# Side-chain swaps in a nanobody against ribosomal protein bL21

A glycine with no side chain to offer draws three nanobody residues to this site, two of them hydrogen bonding to its backbone. It lies on a strand of the target, large ribosomal subunit protein bL21 from Spirochaetota. All structures and outcomes here are a model's predictions, not laboratory measurements.

Target sequence: MYALVEILGKQYKAVEGQTIQVDLINKMEEGSSLEYATVLAVVDENSAKFGTPYIADAKVKVTYVGDKKGDKIRVFKYEKRKGYRRTQGHRQRYSLITIDQIIA

Starting nanobody: QVQLQESGGGLVQAGGSLRLSCAASGFTGTFYRMGWYRQAPGKEREFVAAINRYGKETYADSVKGRFTISRDNAKNTVYLQMNSLKPEDTAVYYCAAESLSDDDYNPYWGQGTQVTVSS

Numbering is sequential along each chain, with no antibody scheme applied. The glycine is target G17, bonded by binder R33 and Y37 and covered by binder F47. CDR2 meets target E30, G31, S33, T63 and D100, while CDR3 reaches target T19, V65, R91 and L96. Each variant is built on and compared with the reference, the best design so far.

## S99→D

Aspartate at CDR3 position 99 is predicted to be neutral. Neither it nor the original serine holds a lasting contact with the target, so the added charge has no evident partner. S99 stays.

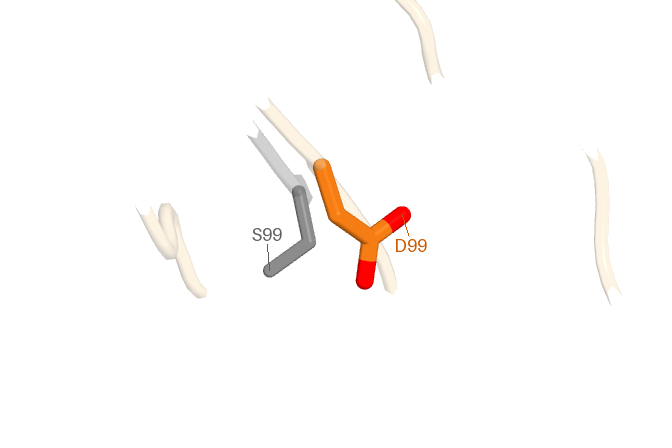
S99→D, with the old side chain gray and the new one orange; target residues, blue in close-ups, are too distant to appear here. Each close-up shows one of several predicted models, with close polar atoms joined by dashes; the description keeps to bonds found in a majority of the models.

## Y105→H

Computed binding goes down sharply with histidine at CDR3 position 105. The tyrosine rests against target T19 and L96, whereas the variant cannot be placed reliably on the target. A smaller, more polar ring may cover the leucine and the threonine's methyl group poorly. The swap is dropped.

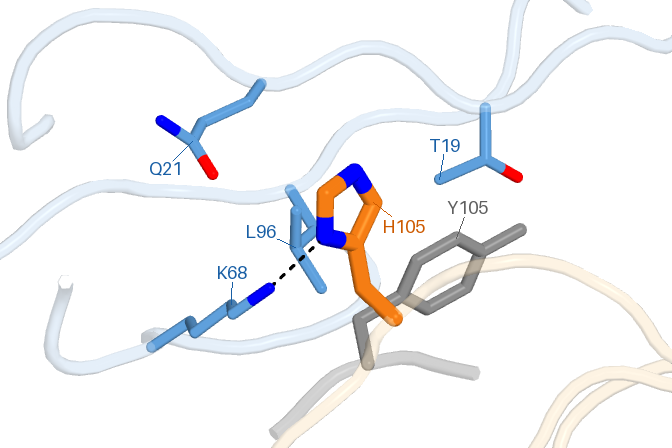
Y105→H beside target T19, Q21, K68 and L96.

## S101→F

Phenylalanine at CDR3 position 101 is expected to hurt badly. The serine only grazes target D67, so losing that contact hardly explains why the variant has no dependable binding mode. The bulky ring might disturb the shape of the loop. S101 is retained.

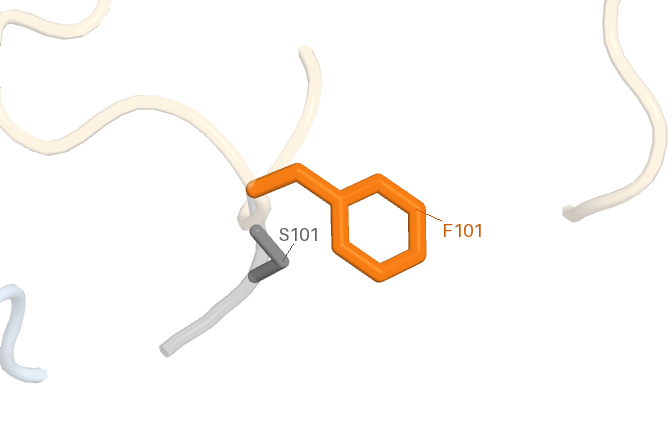
S101→F, overlaid on the reference pose, with no target residue near enough to draw.

## Y105→R

With arginine at position 105, the variant scores far below the reference and is set aside. Tyrosine's packing against target T19 and L96 gives way to an uncertain pose. A flexible, charged chain is probably a poor substitute for a flat ring on this partly nonpolar patch.

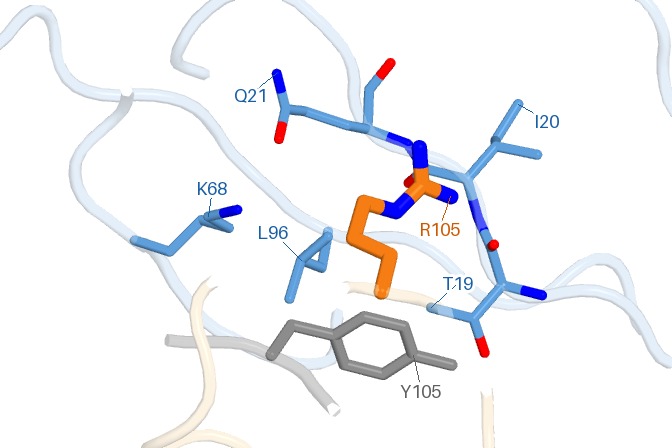
Y105→R, overlaid on the reference pose, with target T19, I20, Q21, K68 and L96.

## Y32→S

Computed binding goes up with serine at CDR1 position 32, and this variant becomes the reference. Tyrosine lies against target V65, which serine merely brushes. Elsewhere, binder D103 gains packing against target K68, and binder R53 loses its salt bridge to target E30. This mixed exchange does not clearly explain the gain.

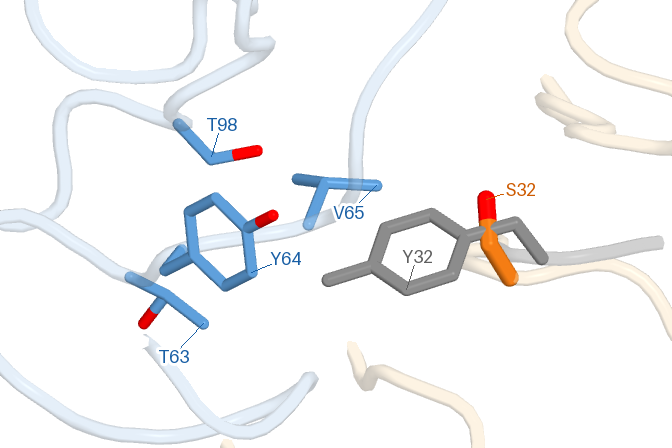
Y32→S near target T63, Y64, V65 and T98.

## Y54→R

Arginine at CDR2 position 54 is predicted to be strongly deleterious. The tyrosine sits against target E30 and G31. Although arginine could in principle pair with that glutamate, no trustworthy pose emerges. One possibility is that another positive charge is poorly tolerated between binder R53 and K56. Y54 stays.

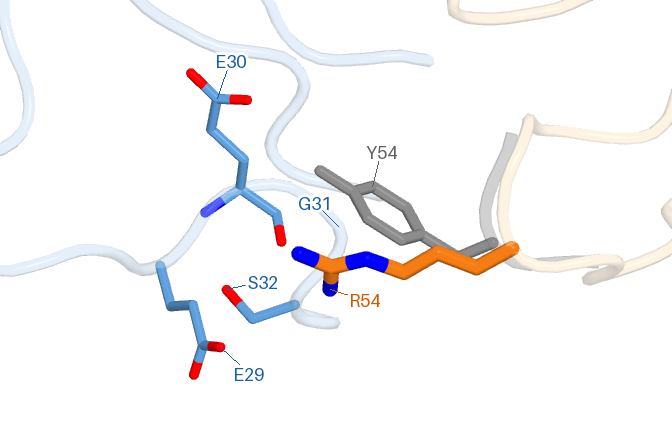
Y54→R, overlaid on the reference pose, with target E29, E30, G31 and S32.

## L100→Y

Tyrosine at CDR3 position 100 is expected to help and is carried forward. It keeps leucine's contacts with target V65, G66 and L96, and adds both packing against D67 and a hydrogen bond to that residue's backbone. The ring seems to suit the nonpolar surface while the residue also engages the polar main chain. The gain comes even though binder D103 loses its contacts with target K69 and its salt bridge to R93.

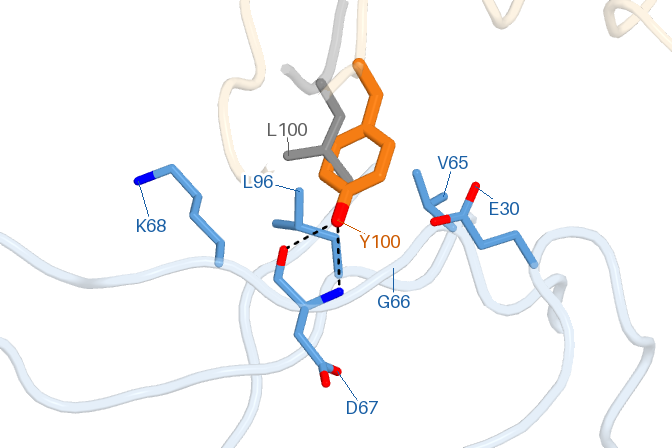
L100→Y among target E30, V65, G66, D67, K68 and L96.

## T58→Y

Putting tyrosine at CDR2 position 58 sends computed binding far down. The compact threonine fits against target D100, while the variant has no convincing placement. There may be too little room for a ring beside that aspartate. The reference keeps T58.

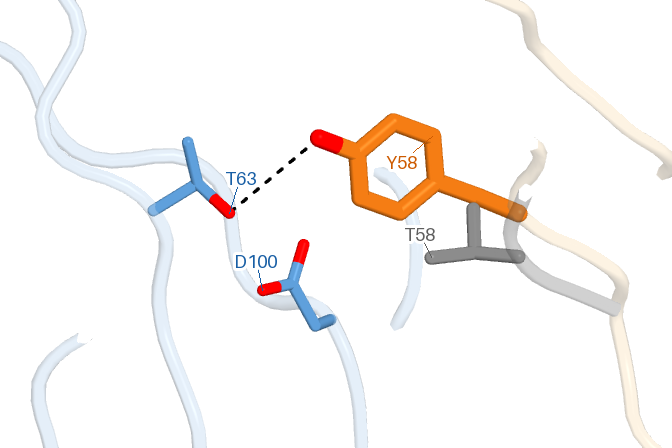
T58→Y next to target T63 and D100.

## P107→E

Glutamate at CDR3 position 107 scores above the reference and is adopted alongside S32 and Y100. Neither proline nor glutamate touches the target consistently, so the contacts offer no explanation. Releasing proline's backbone constraint may let the loop settle more comfortably.

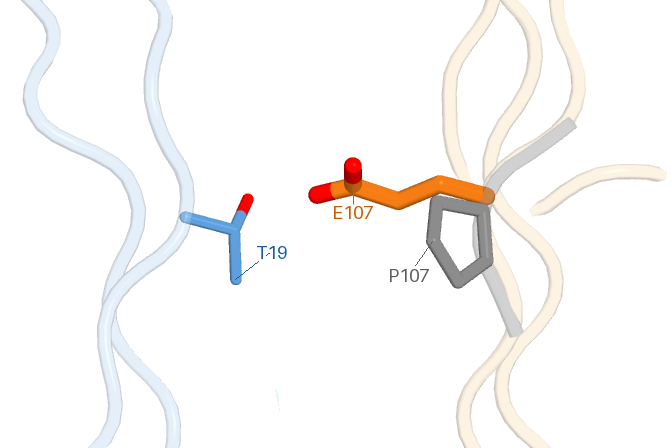
P107→E with target T19.

## K56→Q + Y100→S

Together, glutamine at 56 and serine at 100 are expected to hurt severely, and neither is kept. In the reference, CDR2 residue K56 hydrogen bonds to target S33 and T63 and forms a salt bridge with target D100. Binder Y100 covers target E30, V65, G66, D67 and L96 and bonds to the D67 backbone. With both the charge and the ring gone, the pose is uncertain, and the blame cannot be divided.

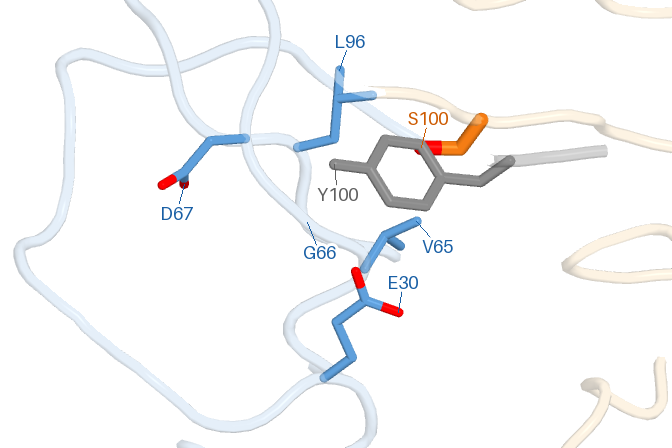
Y100→S, one swap of the pair, with target E30, V65, G66, D67 and L96.

## N106→D

Computed binding holds about level with aspartate at CDR3 position 106. Neither the amide nor the acid has a stable partner on the target. Binder Y100 loses touch with target E30 at no apparent cost, and the reference stands.

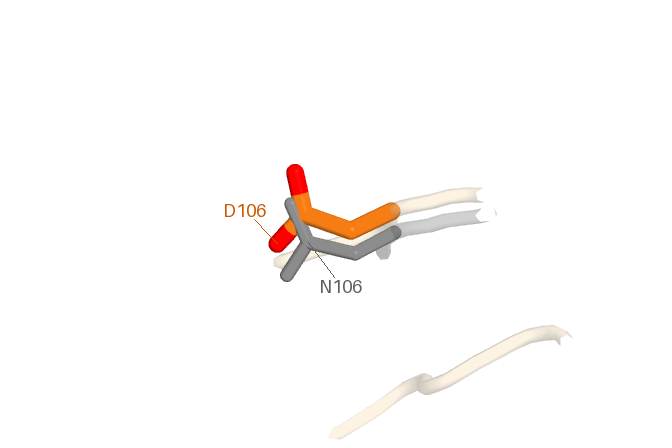
N106→D, with no target residue within drawing distance.

## Y105→T

Threonine at position 105 is predicted to be highly deleterious and is rejected. Where tyrosine spans target T19 and L96, the short, branched replacement yields no reliable pose. Taken with histidine and arginine, this suggests that the patch needs tyrosine's broad aromatic surface.

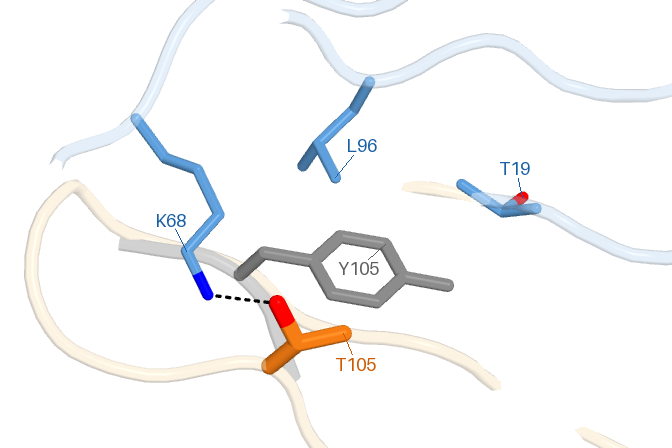
Y105→T beside target T19, K68 and L96.

## D103→N

Asparagine at CDR3 position 103 scores about even with the reference, so D103 stays. The amide preserves packing against target K68 and adds a hydrogen bond to its backbone, while binder Y100 loses contact with target E30. Aspartate makes no salt bridge in this reference, which may be why removing its charge matters little.

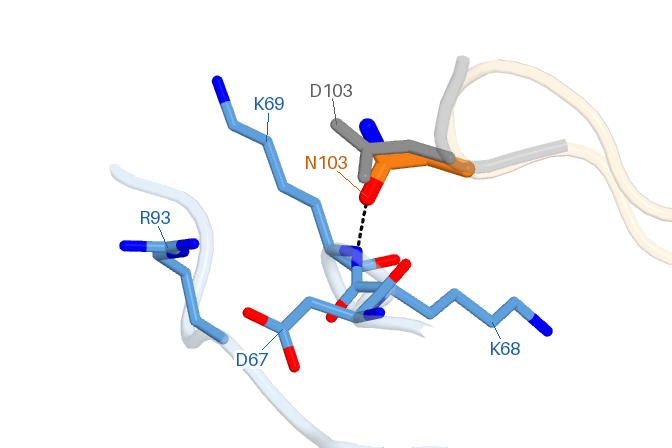
D103→N near target D67, K68, K69 and R93.

## K56→V + Y105→T

Computed binding drops steeply when valine at 56 accompanies threonine at 105, and the pair is discarded. Lysine's polar links to target S33, T63 and D100 and tyrosine's packing against T19 and L96 give way to an unresolved interface. Y105→T is already very damaging alone, so the effect of the valine cannot be read.

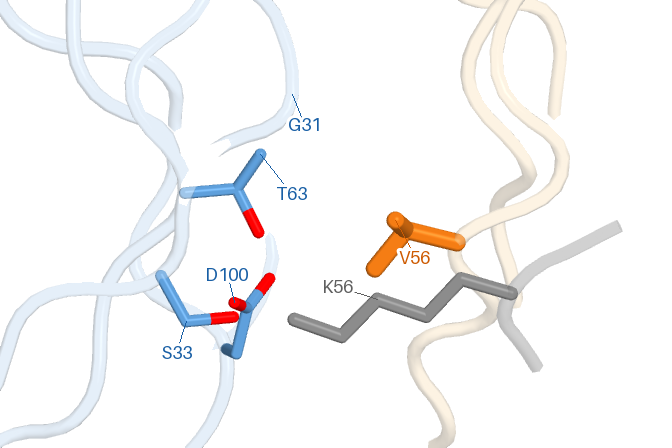
K56→V, one swap of the pair, with target G31, S33, T63 and D100.

## S32→Y + D103→E

Restoring tyrosine at 32 while placing glutamate at 103 is predicted to be beneficial, and both enter the reference. Binder Y32 again rests on target V65. E103 keeps the contact with target K68, adds D67 and forms a salt bridge with R93, plausibly thanks to its extra methylene. Binder Y100 gives up packing against target E30 and D67. Neither swap is isolated, and serine's earlier advantage at 32 suggests that the preference there may depend on context.

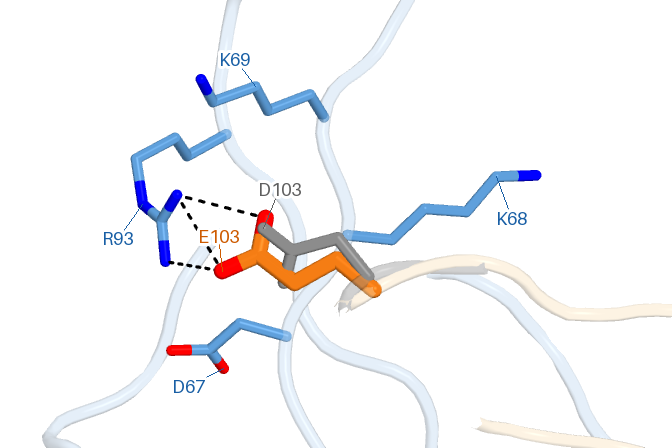
D103→E, one swap of the pair, with target D67, K68, K69 and R93.

## E103→I + E107→Y

The variant with isoleucine at 103 and tyrosine at 107 scores below the reference and is not kept. I103 lies against target K69, giving up glutamate's contacts with D67 and K68 and its salt bridge to R93. Y107 bonds to the backbone of target T19, a residue that E107 only skims. Binder Y54 and D102 gain hydrogen bonds, while Y37 loses packing against target G17. The missing salt bridge could be the cost, but the two swaps cannot be separated.

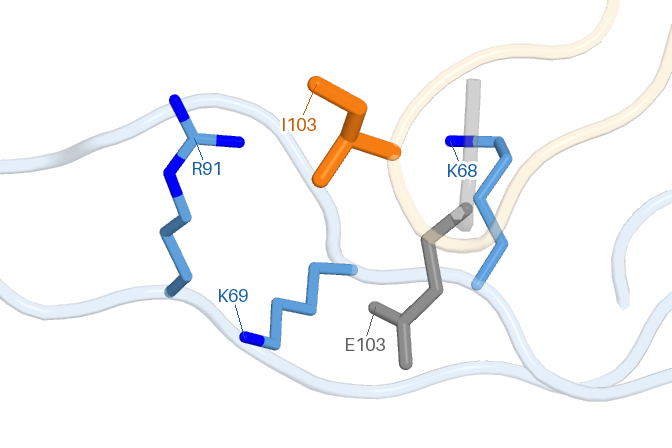
E103→I, with the reference binder overlaid on the new pose, near target K68, K69 and R91.

## Y100→K

Lysine at binder position 100 is expected to hurt, so tyrosine stays. It retains contact with target G66 and L96 and the bond to the D67 backbone, but loses V65. Binder E103 also leaves target D67 and K68 and switches its salt bridge from R93 to R91. A slender, charged chain probably covers this surface less well than a ring.

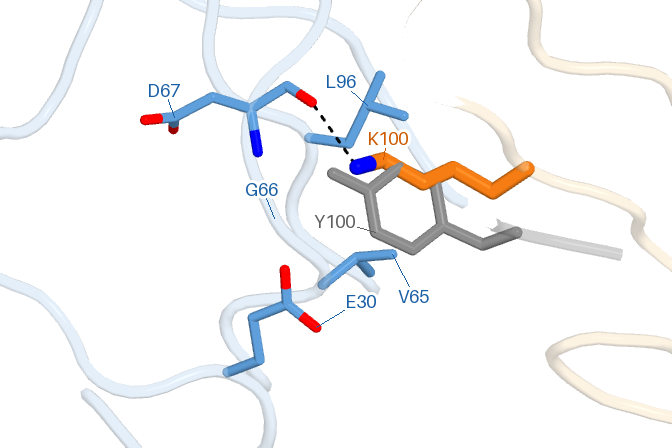
Y100→K among target E30, V65, G66, D67 and L96.

## Y100→I

Computed binding goes down a long way with isoleucine at 100, and the swap is rejected. Packing against target V65, G66 and L96 survives, but the bond to the D67 backbone disappears. Binder E103 loses packing against target D67 and K68, as does Y37 against G17, and new polar contacts to target E30 and R91 do not compensate. Since lysine keeps the backbone bond and suffers less, that bond seems important.

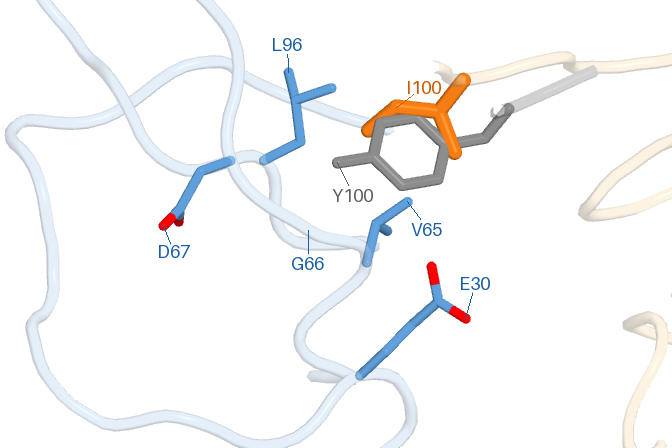
Y100→I with target E30, V65, G66, D67 and L96.

## Y54→D

Aspartate at position 54 is predicted to be neutral, leaving the reference unchanged. Tyrosine's packing against target E30 and G31 shrinks to a glancing contact with G31, while binder Y32 picks up E30. The ring appears dispensable, so arginine's poor showing more likely reflects its own charge or shape.

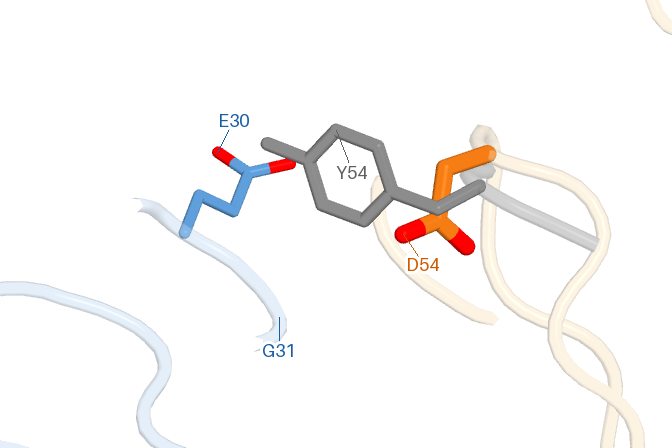
Y54→D beside target E30 and G31.

## The resulting design

The best design is the one reached with S32→Y + D103→E, and its predicted binding is far above that of the start. With position 32 back at tyrosine, its net changes are L100→Y + D103→E + P107→E, all in CDR3. Its interface is modelled with confidence.

Final nanobody: QVQLQESGGGLVQAGGSLRLSCAASGFTGTFYRMGWYRQAPGKEREFVAAINRYGKETYADSVKGRFTISRDNAKNTVYLQMNSLKPEDTAVYYCAAESYSDEDYNEYWGQGTQVTVSS

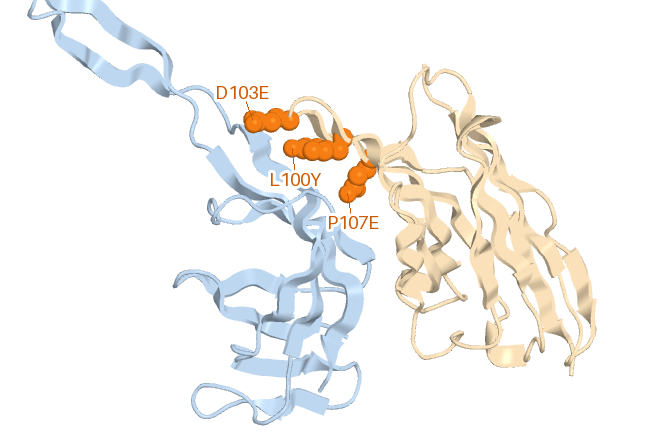
The final complex, with the target pale blue, the binder pale orange and side chains that differ from the start as orange spheres.

## What this target wants from a binder

The predictions favor two CDR3 tyrosines around target L96. Binder Y105 also covers target T19, while binder Y100 combines packing against V65 and G66 with a hydrogen bond to the D67 backbone. Glutamate is preferred to proline at 107, for reasons the contacts do not show. Glutamate at 103, facing target R93, also looks favorable, though the evidence comes only from paired swaps.

The rest of the modelled interface relies on binder R33, Y37 and F47 around target G17, R53 at target E30, E98 at target T19, and K56 at target S33, T63 and D100. None of these binder residues is tested alone. Binder positions 99 and 106 tolerate aspartate, and 32 accommodates serine or tyrosine.

The predictions argue against histidine, arginine or threonine at 105, and against side chains at 100 that sacrifice either the V65 packing or the backbone bond. They favor keeping 58 and 101 small rather than aromatic, and tyrosine or aspartate rather than arginine at 54.